# A helical minibinder against elongation factor P

## The starting interface

The starting design is an 84-residue minibinder that lays its first and third helices across strands and loops of its target, elongation factor P from Sphingomonadales.

Target sequence: MRKLIALIAVLAASAPAHGLNGGMLKTMPHGRYECALPGDATGPAWTSVPDESFVLSGASSYRSEAGHGTYILKGRNFTFTRGPFKGRNFRRTGNAELQSIEPEGSLGRMICIRVSSTH

Starting binder sequence: MTYQEVMNEAVHVILHEAPEKEARRVLKKLKAYRKIQKRELREVLRRGTESEEGRAREEELRHNITMANAFIKQAKLHLKDILQ

Every structure and binding outcome here is computed, and none comes from measurement.

The interface centers on a hydrophobic patch. Binder Tyr3, Met7, Val11, Met67 and Phe71 gather around target Leu25, while binder Ile14, Leu15 and Phe71 cover target Ile72. Alongside, binder Gln74 hydrogen-bonds to the target, and binder Glu17 and Asp81 form salt bridges with target Lys86 and Arg82, respectively. Each candidate is made from, and compared with, the best design so far, called the parent.

## The polar residues of helices 1 and 3

The first candidate carries Gln4Glu, at a helix 1 position with no lasting target contact. The predicted verdict is stabilizing for binding. Glu4 makes no lasting contact either, so the contacts do not explain the gain, although a negative charge near a helix's amino terminus often steadies it. This candidate becomes the parent.

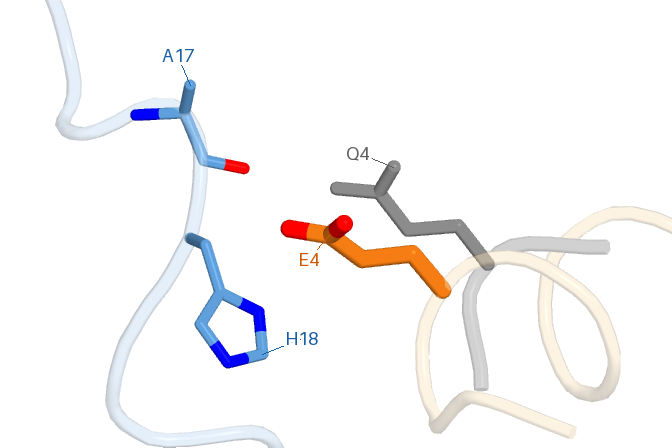
Gln4Glu is shown near target Ala17 and His18, with the old side chain gray, the new one orange and target residues blue. Dashes in these pictures mark polar contacts in a single prediction; the discussion ignores those that don't recur across predictions.

Asn8Asp alters a helix 1 residue that hydrogen-bonds to target Lys74. Should it be made, recognition of the target is expected to deteriorate. Asp8 forms a salt bridge with that lysine, but binder Gln74 loses a hydrogen bond to target Thr70, which may offset any benefit. The parent is kept.

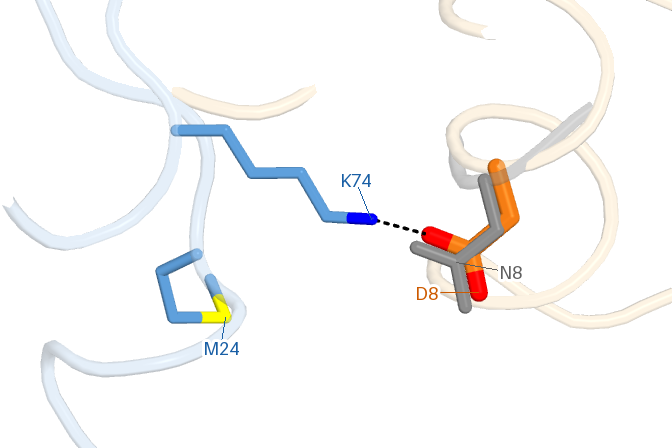
Asn8Asp is shown with target Met24 and Lys74.

Gln74Asn shortens a helix 3 residue that rests against target Thr70 and hydrogen-bonds to target Ser60, Thr70, Thr81 and the backbone of Tyr71. If it is made, the binder is predicted to bind far worse. The candidate cannot be placed reliably on the target. Probably an amide held one methylene shorter cannot reach the same partners, and Gln74 stays.

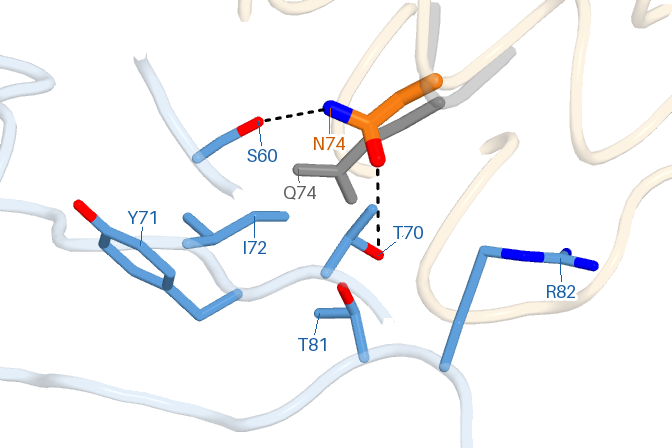
Gln74Asn is shown with target Ser60, Thr70, Tyr71, Ile72, Thr81 and Arg82.

Glu4Val replaces the parent's noncontacting glutamate with a branched hydrophobic residue. The computed effect on binding is destabilizing. Val4 meets target Gly19 and Leu20, but the binder shifts, losing hydrogen bonds from Asn8 to target Lys74 and from Gln74 to target Thr70, and the contact of Leu15 with target Thr79. The new packing appears to cost more than it returns, and it is not adopted.

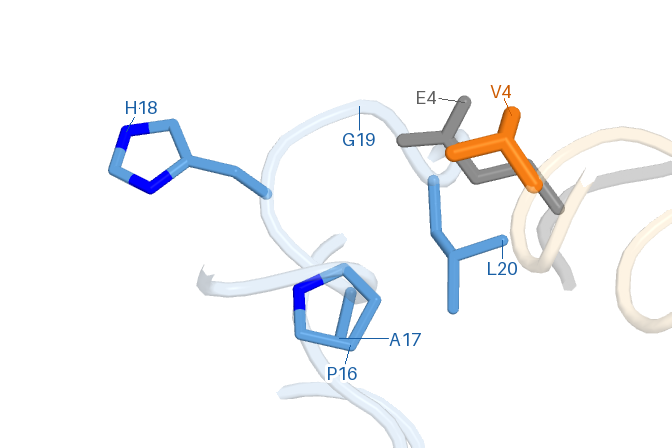
Glu4Val is shown with target Pro16 through Leu20.

Glu4Asp shortens the same free side chain while keeping its charge. Should it be made, modelled recognition will continue essentially unaltered. Asp4 finds no steady partner, the binder shifts, and its Met67 leaves target Lys26. Charge may matter more than length at position 4. The parent retains glutamate.

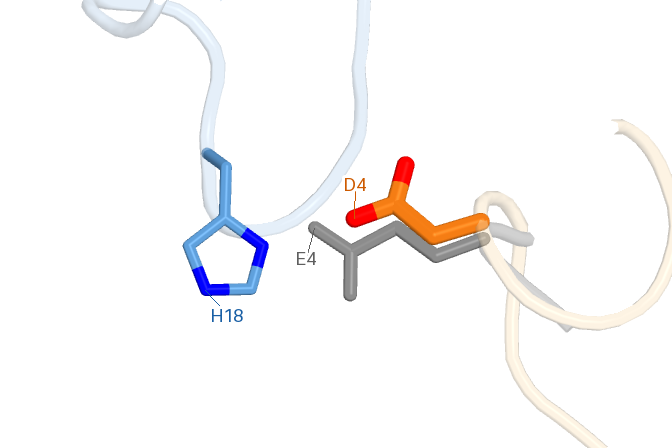
Glu4Asp is shown near target His18, with the old binder superimposed on the new pose.

Asn8Gln lengthens the amide side chain that hydrogen-bonds to target Lys74. If it is made, the binder is expected to bind worse. No dependable pose emerges, so a poor fit for the longer side chain is only a conjecture. The mutation is dropped.

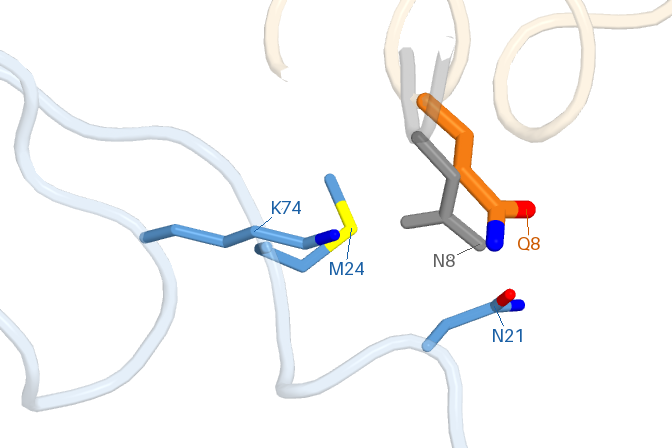
Asn8Gln is shown with target Asn21, Met24 and Lys74.

## The binding face of helix 3

Phe71Leu exchanges an aromatic ring lying against target Leu25 and Ile72 for a smaller aliphatic group. The predicted verdict is strongly stabilizing for binding. Leu71 keeps both partners. Binder Tyr3 gains contact with target Met24 and binder Val11 with target Lys74, while binder Leu15 leaves target Ile72. Less bulk may let the helices settle more comfortably over the patch. This candidate becomes the parent.

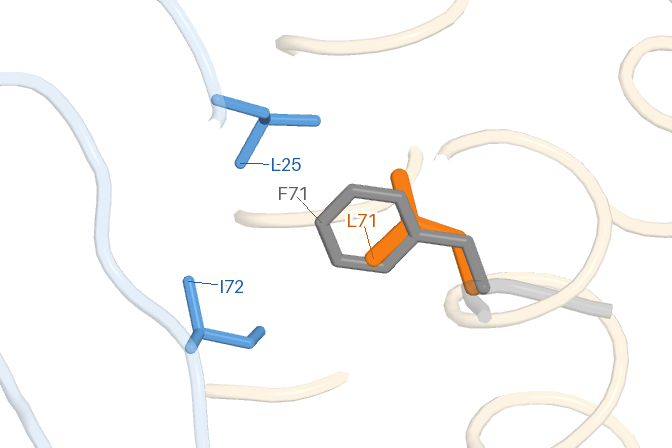
Phe71Leu is shown with target Leu25 and Ile72.

Ala70Gly removes a methyl group that only grazes target Ala59 and Ser60. Should it be made, recognition is predicted to deteriorate. Gly70 grazes the same residues, so the likelier cause is glycine's flexibility, which tends to weaken a helix. Alanine stays.

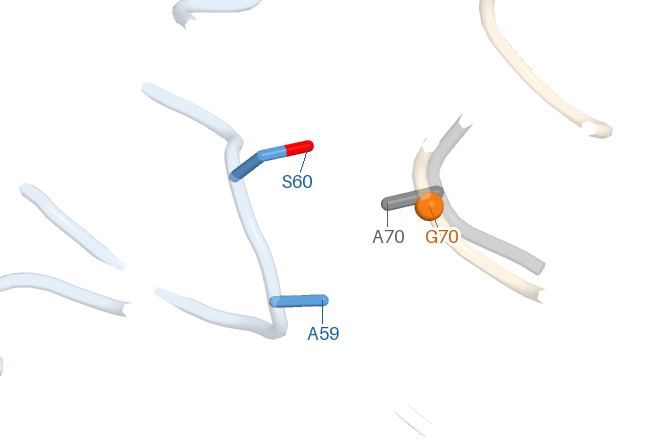
Ala70Gly is shown with target Ala59 and Ser60.

Asp81His replaces the carboxylate paired with target Arg82. If it is made, computed binding will be far worse. His81 holds no steady contact, and binder Gln74 loses its hydrogen bond to target Thr70. A mostly neutral histidine is presumably a poor partner for arginine, and the parent keeps Asp81.

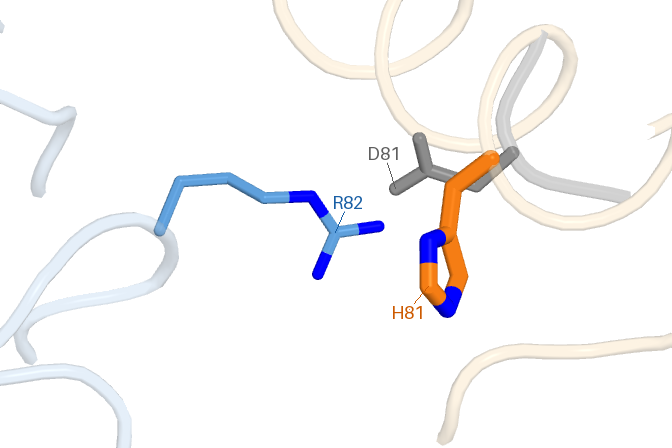
Asp81His is shown with target Arg82.

Leu71Ile moves the branch point of the side chain covering target Leu25 and Ile72. The modelled effect on binding is about neutral. Ile71 touches the same pair, suggesting that a medium aliphatic group matters more than its exact shape. Leucine is retained.

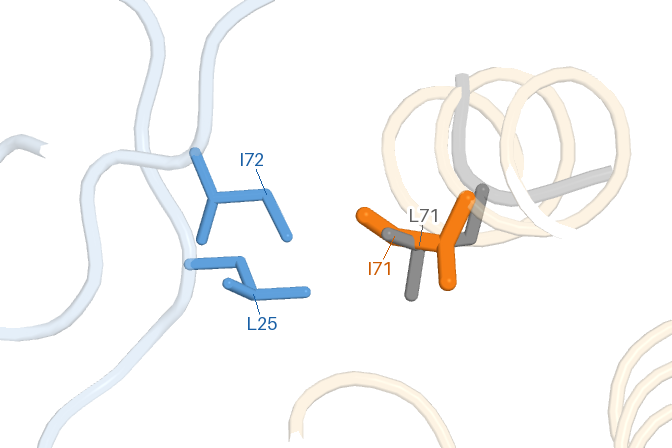
Leu71Ile is shown with target Leu25 and Ile72.

## Helix 1 and positions beyond the contact surface

The next candidate combines Asn8Asp with Tyr33Met. In the parent, Asn8 now only brushes target Lys74, and Tyr33, on helix 2, has no steady target contact. Should both be made, recognition is expected to improve. Asp8 forms a salt bridge with target Lys74, Met33 stays off the target, and binder Tyr3 loses its contact with target Met24 and its hydrogen bond to the backbone of target Leu25. This comparison alone cannot divide the credit. Both mutations pass into the new parent.

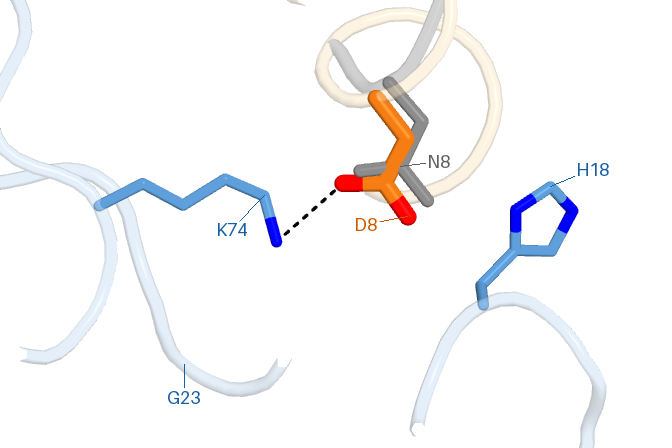
Asn8Asp is shown with target His18, Gly23 and Lys74.

Thr49Val swaps a hydroxyl for a methyl at a binder loop position that does not engage the target. If it is made, the binder is predicted to bind about equally well. Val49 also lies clear of the target, which may explain the indifference. The parent is unchanged.

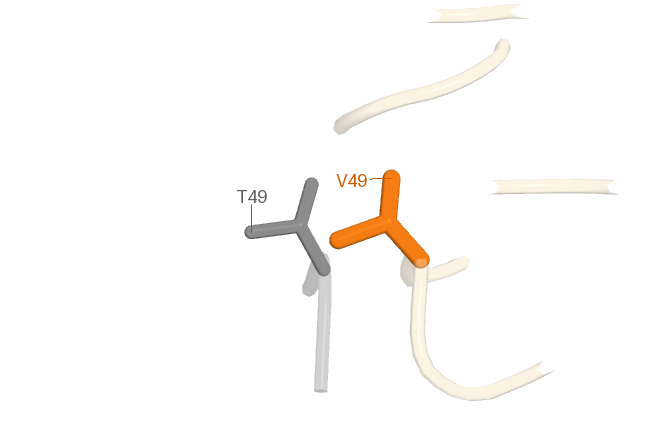
Thr49Val is shown, with no target residue near enough to draw.

Met33Phe puts an aromatic ring at the noncontacting helix 2 position. The computed verdict is destabilizing for binding. Phe33 does not engage the target either, although binder Tyr3 regains its interactions with target Met24 and the Leu25 backbone. The contacts do not explain the decline; flexible methionine may suit the binder's own fold better than a ring does. Met33 stays.

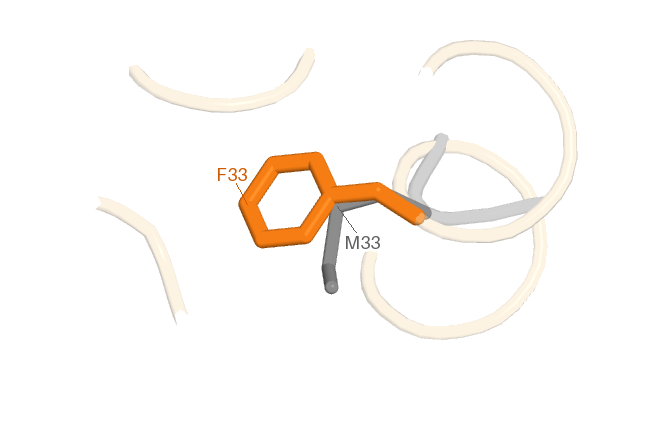
Met33Phe is shown, with no target residue near enough to draw.

Asp8Asn takes the charge off the binder residue paired with target Lys74. Should it be made, predicted recognition will continue much as before. Asn8 substitutes a hydrogen bond for the salt bridge. Because this candidate keeps Met33 and matches the parent, the earlier paired gain probably owes more to Tyr33Met. The parent keeps Asp8.

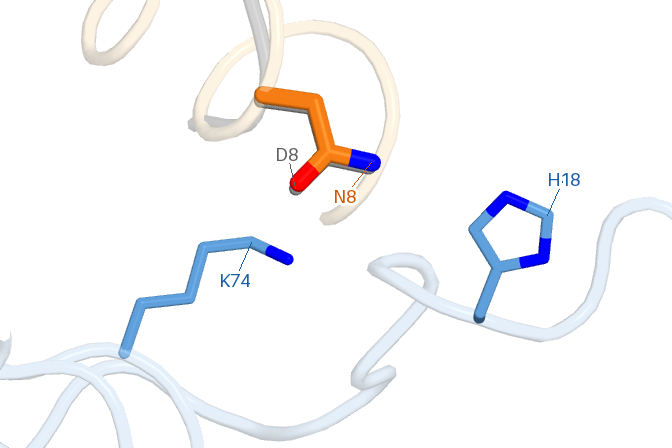
Asp8Asn is shown with target His18 and Lys74.

Glu5Tyr places a ring at a helix 1 position with no regular target partner. If it is made, the binder is expected to bind about as well. Tyr5 finds no partner either, so this position seems tolerant. The mutation is not carried forward.

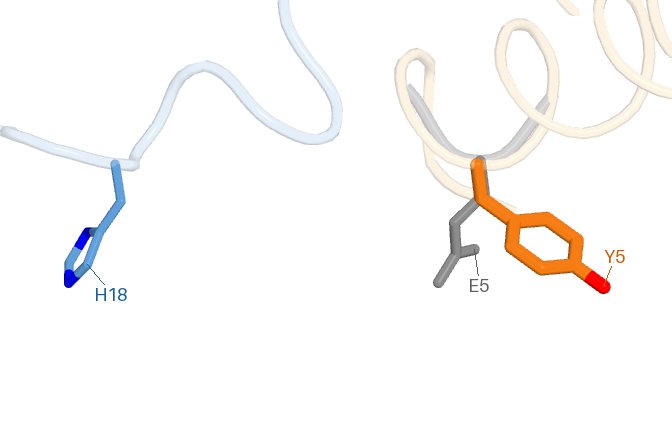
Glu5Tyr is shown near target His18.

Ile14Trp enlarges a helix 1 side chain seated against target Ile72 and Thr81. The predicted effect on binding is strongly destabilizing. The candidate has no trustworthy placement on the target, plausibly because the indole ring is too large for the space isoleucine fills. Ile14 stays.

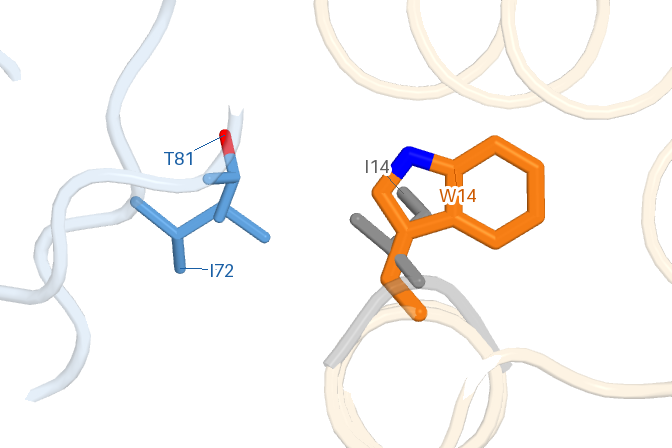
Ile14Trp is shown with target Ile72 and Thr81, with the candidate superimposed on the parent's pose.

Asp8Gln replaces the carboxylate paired with target Lys74 by a longer, neutral amide. Should it be made, modelled recognition will deteriorate. Gln8 only skims the lysine. Glutamine has now fallen behind both asparagine and aspartate, suggesting that length matters more than charge here. The parent is kept.

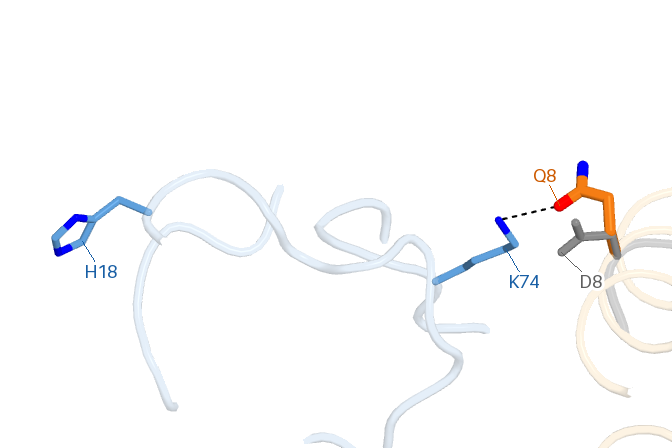
Asp8Gln is shown with target His18 and Lys74.

## The interface as a whole

The best design carries Gln4Glu, Asn8Asp, Tyr33Met and Phe71Leu. It is predicted to bind far better than the starting design, and its interface is modelled with confidence.

Final binder sequence: MTYEEVMDEAVHVILHEAPEKEARRVLKKLKAMRKIQKRELREVLRRGTESEEGRAREEELRHNITMANALIKQAKLHLKDILQ

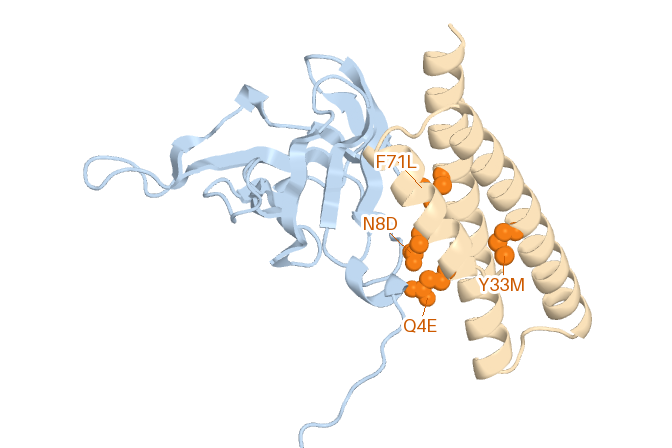
The final complex is shown with the target pale blue, the binder pale orange and side chains that differ from the start as orange spheres.

The predictions favor a binder that covers target Leu25 and Ile72 with moderately sized hydrophobic side chains: leucine or isoleucine at binder position 71 and isoleucine at 14, supported by Met7, Val11 and Met67. Bulky aromatics at 14 or 71 fare much worse.

Beside that patch, they favor glutamine at binder position 74 to reach target Ser60, Thr81 and the Tyr71 backbone, aspartate at 81 to pair with target Arg82, and a short polar residue at 8 facing target Lys74. Binder Glu17, His63 and Lys73 add polar contacts, although no mutation tests them. Away from direct contact, an acidic residue at binder position 4 and methionine at 33 are preferred, for uncertain reasons.

The predictions argue against shortening binder Gln74, replacing the charge at 81 with histidine, lengthening the side chain at 8, or placing valine at 4 or glycine at 70.